# Mutations in an antibody Fv against human ARHGEF33

The binder, an antibody Fv, covers a mostly helical surface of human Rho guanine nucleotide exchange factor 33 (ARHGEF33). Exposed hydrophobic side chains lie among charged and polar ones there, and a loop runs along one edge.

Target sequence: KRQTVALELLESERKYVINISLILKIKATFQGSDGKRNSKERSLFPGSLRYLVQQHLDLLHALQERVLKWPRQGVLGDLFLKLTNDENNFLDYYVAYLRDLPECISLVHVVVLKEGDEEIKSDIYTLFFHIVQRIPEYLIHLQNVLKFTEQEHPDYYLLLVCVQRLRVFISHYTLL

Starting design: VH: QVQLVESGGGVVQPGRSLRLSCTASGFTFSYYWMHWVRQAPAKGLEWVADISIDGRYKYYADSVKGRFTFSRDNSQDTLYLQLNSLRPEDTAVYYCARDSFYETNDSAFDIWGQGTMVTVSS VL: AIRMTQSPSSFSASTGDRVTITCRASSGISNYVAWYQQKSGKAPKFLIYAASTLQSGVPSRFSGSGSGTDFTLTINSLQSEDFATYYCQQYKSYPYTFGQGTRVEIT

Backbone model:
Amino acid sequence: KRQTVALELLESERKYVINISLILKIKATFQGSDGKRNSKERSLFPGSLRYLVQQHLDLLHALQERVLKWPRQGVLGDLFLKLTNDENNFLDYYVAYLRDLPECISLVHVVVLKEGDEEIKSDIYTLFFHIVQRIPEYLIHLQNVLKFTEQEHPDYYLLLVCVQRLRVFISHYTLL
Amino acid sequence: QVQLVESGGGVVQPGRSLRLSCTASGFTFSYYWMHWVRQAPAKGLEWVADISIDGRYKYYADSVKGRFTFSRDNSQDTLYLQLNSLRPEDTAVYYCARDSFYETNDSAFDIWGQGTMVTVSS
Amino acid sequence: AIRMTQSPSSFSASTGDRVTITCRASSGISNYVAWYQQKSGKAPKFLIYAASTLQSGVPSRFSGSGSGTDFTLTINSLQSEDFATYYCQQYKSYPYTFGQGTRVEIT
Repeated sequence: KRQTVALELLESERKYVINISLILKIKATFQGSDGKRNSKERSLFPGSLRYLVQQHLDLLHALQERVLKWPRQGVLGDLFLKLTNDENNFLDYYVAYLRDLPECISLVHVVVLKEGDEEIKSDIYTLFFHIVQRIPEYLIHLQNVLKFTEQEHPDYYLLLVCVQRLRVFISHYTLL
Repeated sequence: QVQLVESGGGVVQPGRSLRLSCTASGFTFSYYWMHWVRQAPAKGLEWVADISIDGRYKYYADSVKGRFTFSRDNSQDTLYLQLNSLRPEDTAVYYCARDSFYETNDSAFDIWGQGTMVTVSS
Repeated sequence: AIRMTQSPSSFSASTGDRVTITCRASSGISNYVAWYQQKSGKAPKFLIYAASTLQSGVPSRFSGSGSGTDFTLTINSLQSEDFATYYCQQYKSYPYTFGQGTRVEIT
């Protein structure tokens, strides 16, 4: 049923966003206050990170509003169309994230931490990859919603466009 | 009627252990990171530890790292703090607190329990 | 760890007074500051987050300001229920840290 799959998407987004918010705290802990480092120091964290986390949080809040107050013909496609719209920089910031990530991983690998903090590198790698995996996960979730969406439903063509946009994005950037 | 209720405090000798609990009600527990904050008698507040929504990520203040273990049981809406190798300086009221990030995008502490007293003395 | 230093540590005031408490961070924390009120024998009560945003249900006589390293909490017309200890707290980086507290007492 559409409502059940919509609730699964909401729960998945909730778990994702709350866990990845940790990466911002880790970034602040590792690099200290903004403006204390000169402009020539390499960043351990992708530059688009804060923007992406905020966009994922905004999506979570929109999903909560829509899914918990599920109308008779509930629609999700409009939320993902807004997110992936050319006027929204969301996917552009994901491209920047994917471009920056290999150097960031390399720098984290060699950074020297105080004794007993070695587990934090594993946490960083895990969180980095959660963000990488999230666009393919959105595709899977939206395909599941579409599976239970009849062609005459107001969400049908909205979801088709979203799915196509995500497929194109994933095919273009899978080699990064 | 959002509520956090701590329990498990008591008087123990140095080197002993205690297990604190915090039970949540009135909100969806699994949406929120949770924290422990302590306050020594007539002193200020000290953050002790936090735990992620599923318990996968845990971070501790240096003063308790290696001695305290934080866990949660989302099926029982309950937090646990295992206090091992207790020292006199661990004497404090221990509060559980809810992280406000889900509500506000800011990781302040929006809901606090009443606290449970731990006294470590010989 | 980022140290949070409050000033003053205590002072006496009367109902109706305007009260200002300051909090200084040892390094830049942008606006990642919260303020709490604690009455004797009670848990802290959340007042302000993001340096200046009032939590729902907090009286409008409370206000916060500041960015970077210097922050203030202002109580614009002190009421009898406002006599308490106030704490600032940074949540930018681990470990989270609190100021040492400011006790507002009856004259």

Residues are numbered sequentially along each chain, without an antibody numbering scheme. All structures and binding outcomes here are computed, and none has been checked by experiment.

## 1. Heavy-chain Y57S

The mutation under evaluation is heavy-chain Y57S, and the result is a far looser predicted binder than the starting design. In CDR-H2, the tyrosine lies against target N19, L22, D123 and L127. Serine is probably too small to span that patch, and the mutant cannot be placed reliably on the target. The start remains the working design.

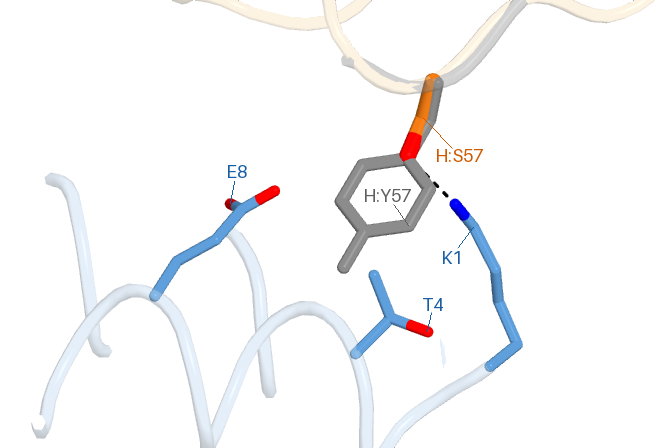
Heavy-chain Y57S with the old binder laid onto the new pose, showing the old side chain in gray, the new one in orange and target K1, T4 and E8 in blue. Each close-up shows one of several predicted models, with close polar atoms joined by dashes; only those that persist from model to model count as bonds in the text.

## 2. Light-chain Y94M

Light-chain Y94M is predicted to be highly detrimental to binding. This CDR-L3 tyrosine rests on target L22 and K25, while its backbone hydrogen-bonds to target T29. With methionine, no dependable binding mode emerges, which suggests that a flexible chain cannot replace the flat ring. The tyrosine stays.

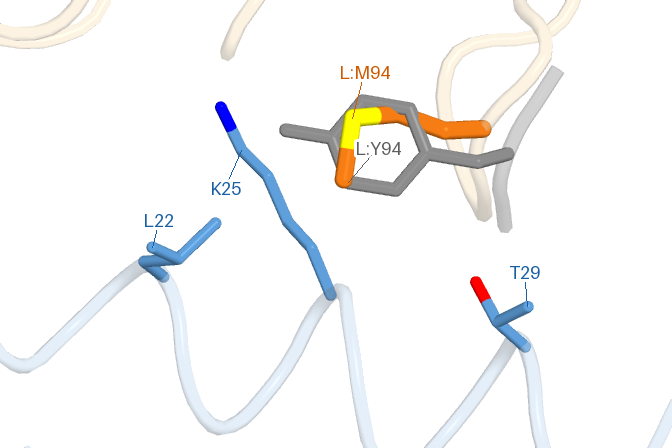
Light-chain Y94M with target L22, K25 and T29.

## 3. Heavy-chain S107H

With heavy-chain S107H, predicted binding is essentially unaffected. The CDR-H3 serine hydrogen-bonds to target K25, whereas histidine leans on that lysine and bonds to target S21. One polar contact replaces another, plausibly an even trade, and the mutation is not kept.

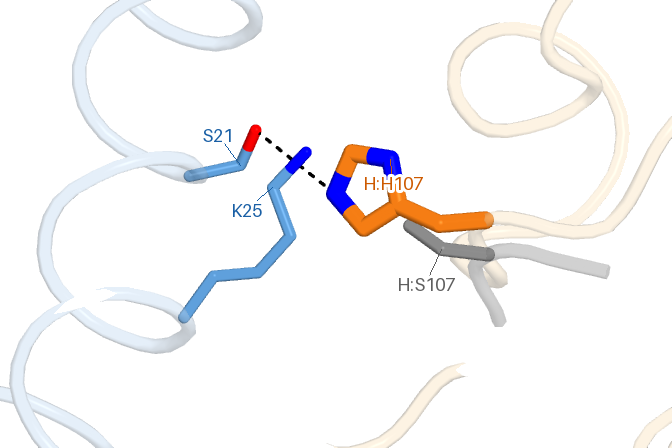
Heavy-chain S107H with target S21 and K25.

## 4. Light-chain G28T

Light-chain G28T gives a mutant expected to bind about as tightly as the working design. The CDR-L1 glycine has no persistent partner, while threonine reaches D34 and G35 in the target loop. These peripheral contacts appear to add little, and glycine is retained.

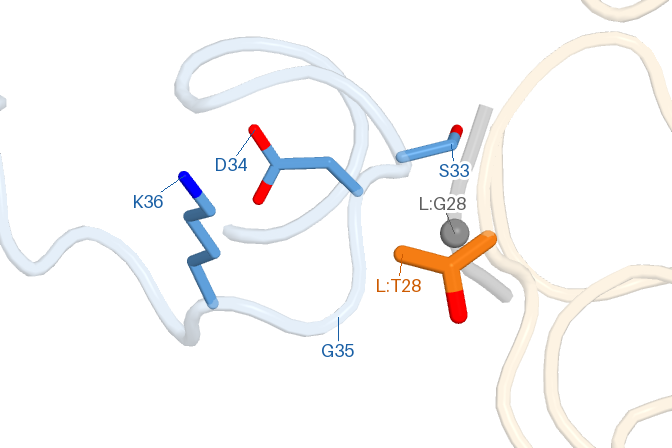
Light-chain G28T with target S33, D34, G35 and K36.

## 5. Heavy-chain S107D

Heavy-chain S107D is predicted to benefit binding. The hydrogen bond to target K25 becomes a salt bridge with close packing. Since histidine also touches this lysine without a gain, the negative charge is the likely cause. The pose shifts too, and heavy-chain R56 pairs with target D123. This mutant becomes the working design.

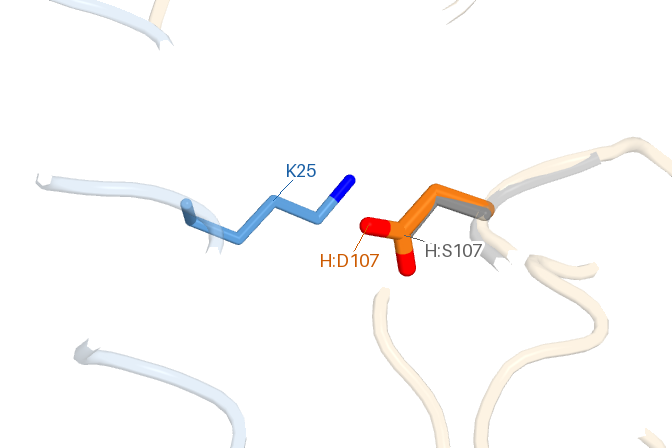
Heavy-chain S107D and target K25, with the old binder laid onto the new pose.

## 6. Light-chain Y32E+Y96L

For light-chain Y32E+Y96L, modelled binding holds steady. In CDR-L1, glutamate replaces the tyrosine's packing and hydrogen bond to target R50 with a salt bridge, but heavy-chain D106 and light-chain N31 lose hold of that arginine. In CDR-L3, leucine gives up a hydrogen bond to target K25. Gains and losses may cancel, and neither mutation is kept.

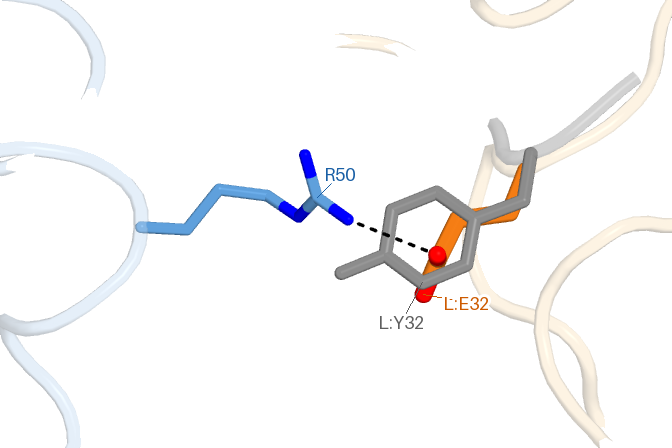
Light-chain Y32E with target R50.

## 7. Heavy-chain D106R + light-chain K92F

The pair evaluated is heavy-chain D106R + light-chain K92F, and its predicted affinity roughly matches the working design's. The charge reversal in CDR-H3 removes a salt bridge to target R50 and leaves arginine grazing target Q54. In CDR-L3, lysine only brushes target A28, while phenylalanine meets target Q31 with packing and a backbone hydrogen bond. One change may offset the other, and both are set aside.

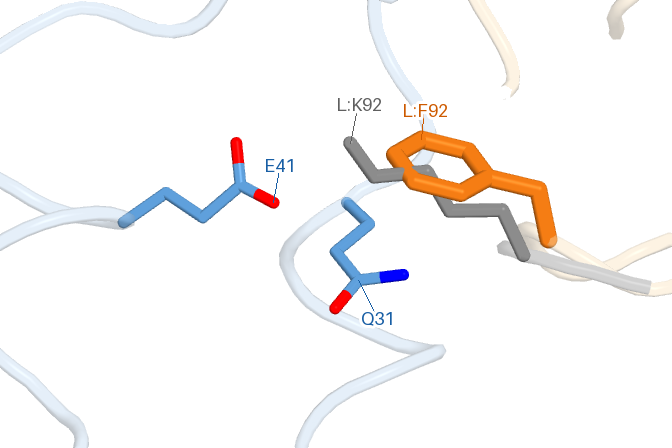
Light-chain K92F with target Q31 and E41.

## 8. Light-chain S27E+K92Y

Relative to the working design, light-chain S27E+K92Y is expected to strengthen binding. The CDR-L1 serine has no stable contact in that design, but the longer glutamate lies against target G32 and hydrogen-bonds to the backbone and side chain of target S33. The tyrosine engages target Q31 much as phenylalanine does. A fuller grip on the loop may explain the gain, though neither mutation is tested alone. Both are carried forward.

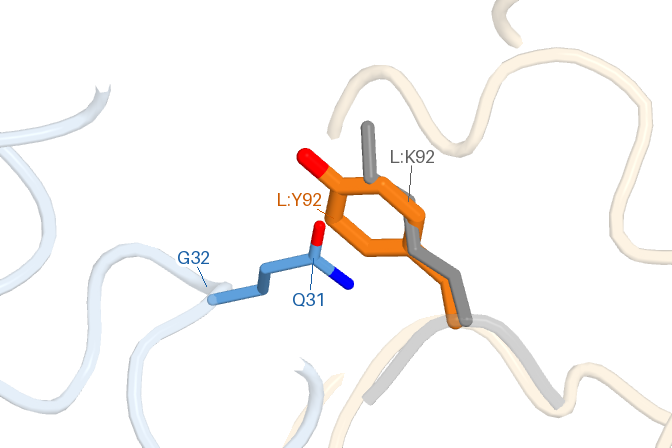
Light-chain K92Y with target Q31 and G32.

## 9. Heavy-chain Y102V

With heavy-chain Y102V, computed binding hardly moves. The CDR-H3 tyrosine hydrogen-bonds to target R14 and Q64 and nestles against target R14, I18 and L60. Valine retains only the backbone bond to target H61. The contacts do not explain why this loss is tolerated. The working design keeps tyrosine.

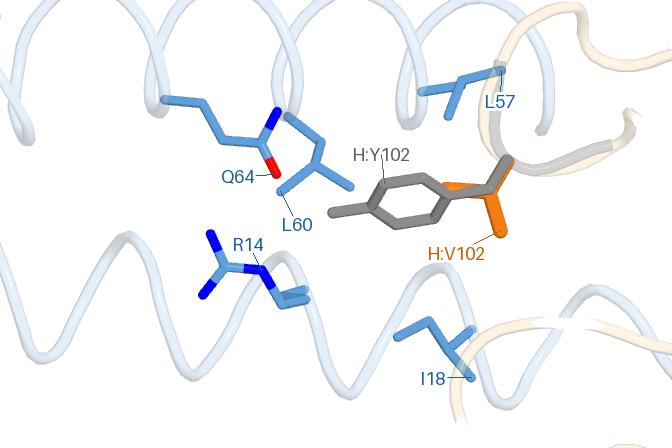
Heavy-chain Y102V with target R14, I18, L57, L60 and Q64.

## 10. Heavy-chain F101K

Heavy-chain F101K yields a binder modelled to be about as tight as the working design. The CDR-H3 phenylalanine covers target V17, S21, L24 and V53, of which lysine keeps only S21. A ring seems better suited to this largely hydrophobic patch, so the contacts leave the outcome unexplained. Lysine is not adopted.

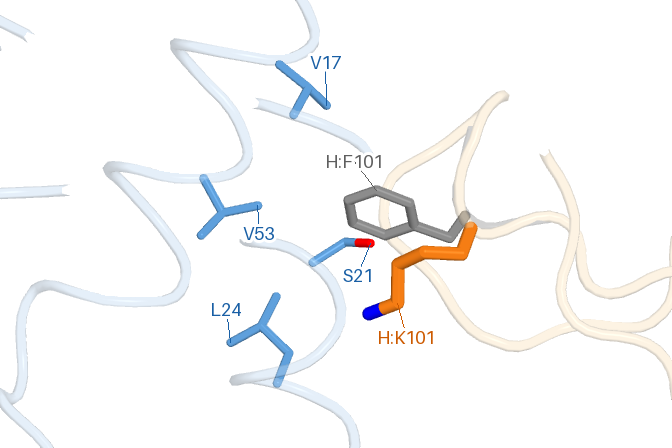
Heavy-chain F101K with target V17, S21, L24 and V53.

## 11. Heavy-chain I53Y+N105G

Heavy-chain I53Y+N105G is predicted to be beneficial for binding. In CDR-H2, tyrosine preserves the isoleucine's contact with target I18 and adds a hydrogen bond to target N19. In CDR-H3, asparagine touches target V53, Q54 and L57 and bonds to Q54, while glycine merely skims the last two. Heavy-chain W33 also gains a bond to target S21. The new bonds or glycine's backbone freedom could be responsible, but their effects cannot be separated. Both mutations enter the working design.

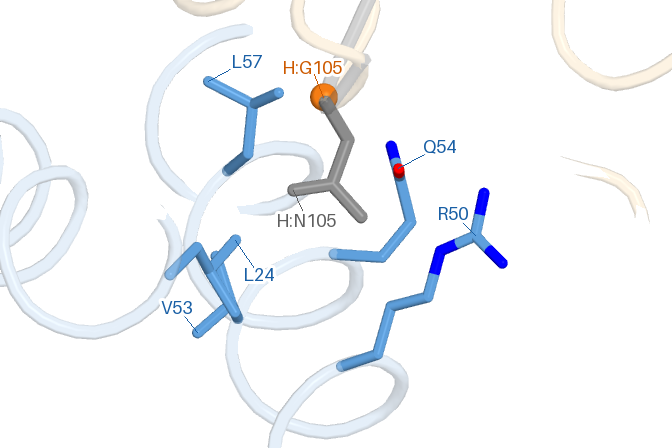
Heavy-chain N105G with target L24, R50, V53, Q54 and L57.

## 12. Heavy-chain Y53V+D99Q

In the case of heavy-chain Y53V+D99Q, predicted binding is about the same. Valine still touches target I18 but cannot bond to target N19. In CDR-H3, glutamine turns a salt bridge with target K25 into a hydrogen bond and packing. New contacts, including a salt bridge from heavy-chain R56 to target E119, may compensate. The pair is dropped.

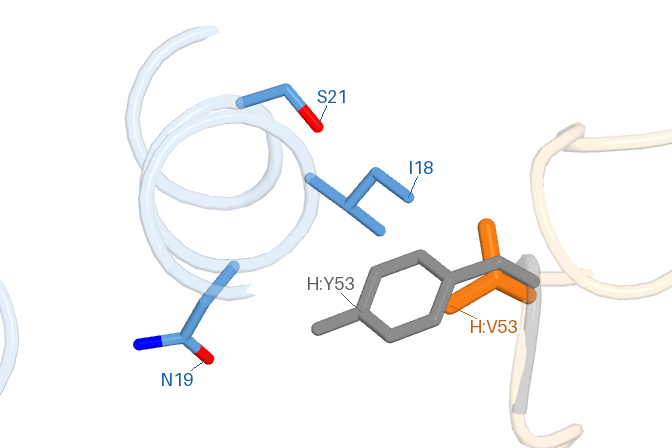
Heavy-chain Y53V with target I18, N19 and S21.

## 13. Heavy-chain Y31E

The heavy-chain Y31E mutant is computed to bind about as tightly as the working design. The CDR-H1 tyrosine hydrogen-bonds to target R14 and rests against it and target I18. Glutamate keeps the I18 contact and forms a salt bridge with R14, which loses its bond to heavy-chain Y102. The exchange appears even, and tyrosine stays.

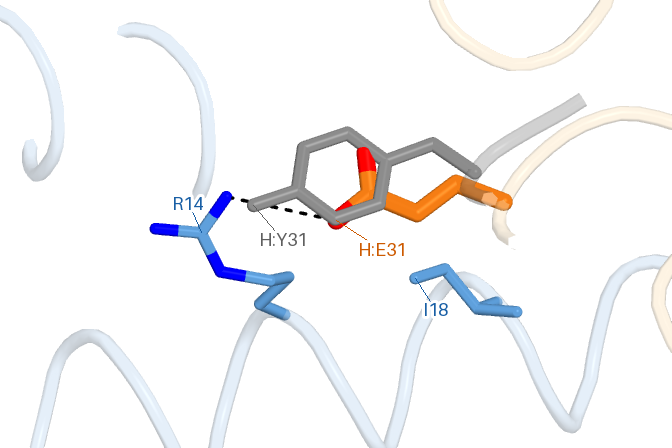
Heavy-chain Y31E with target R14 and I18.

## 14. Light-chain Y32W

Light-chain Y32W is expected to be neutral for binding. Either ring at this CDR-L1 position lies against target R50, so the larger one seems to offer nothing extra. The working design is unchanged.

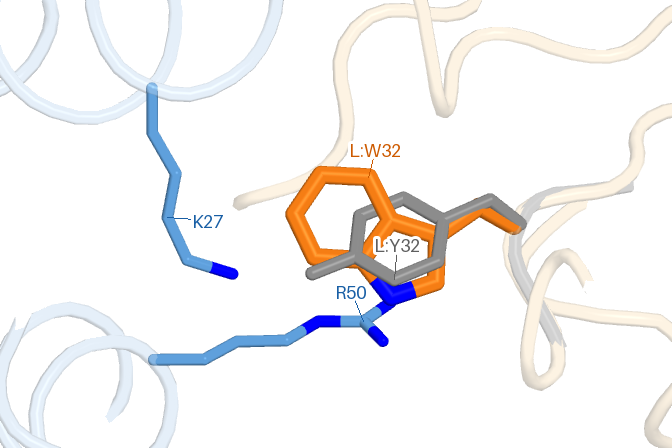
Light-chain Y32W with target K27 and R50.

## Final design and interface preferences

The best design carries heavy-chain I53Y+N105G+S107D and light-chain S27E+K92Y. It is predicted to bind far better than the start, with a confidently modelled interface.

Final design: VH: QVQLVESGGGVVQPGRSLRLSCTASGFTFSYYWMHWVRQAPAKGLEWVADISYDGRYKYYADSVKGRFTFSRDNSQDTLYLQLNSLRPEDTAVYYCARDSFYETGDDAFDIWGQGTMVTVSS VL: AIRMTQSPSSFSASTGDRVTITCRASEGISNYVAWYQQKSGKAPKFLIYAASTLQSGVPSRFSGSGSGTDFTLTINSLQSEDFATYYCQQYYSYPYTFGQGTRVEIT

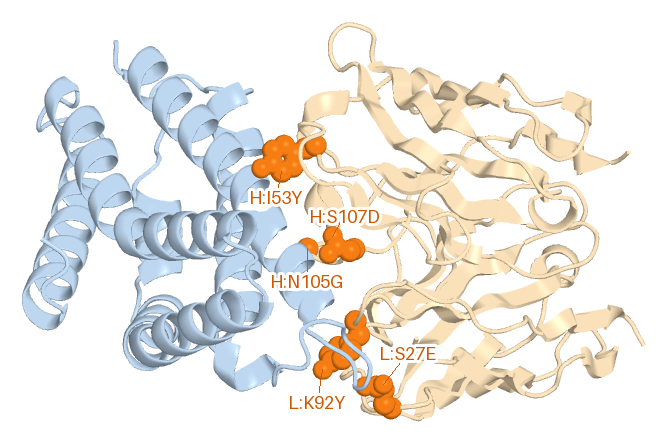
The whole final complex, with the target in pale blue, the binder in pale orange and side chains that differ from the start as orange spheres.

The predictions favor tyrosines at heavy-chain 57, against target L22 and D123, and at light-chain 94, against target K25, A28 and T29. They also favor acidic side chains around target K25, which pairs with heavy-chain D50, D99 and D107. Two combinations help as pairs: light-chain E27 and Y92 along the target loop from Q31 to S33, and heavy-chain Y53, beside target I18 and N19, with glycine at heavy-chain 105.

Heavy-chain 31, 101 and 102 and light-chain 32 tolerate the replacements tried, and a new salt bridge to target R14 or R50 brings no predicted gain where it displaces other bonds. The changes to avoid are those that remove the ring at heavy-chain 57 or light-chain 94, where serine and methionine, respectively, cause large predicted losses.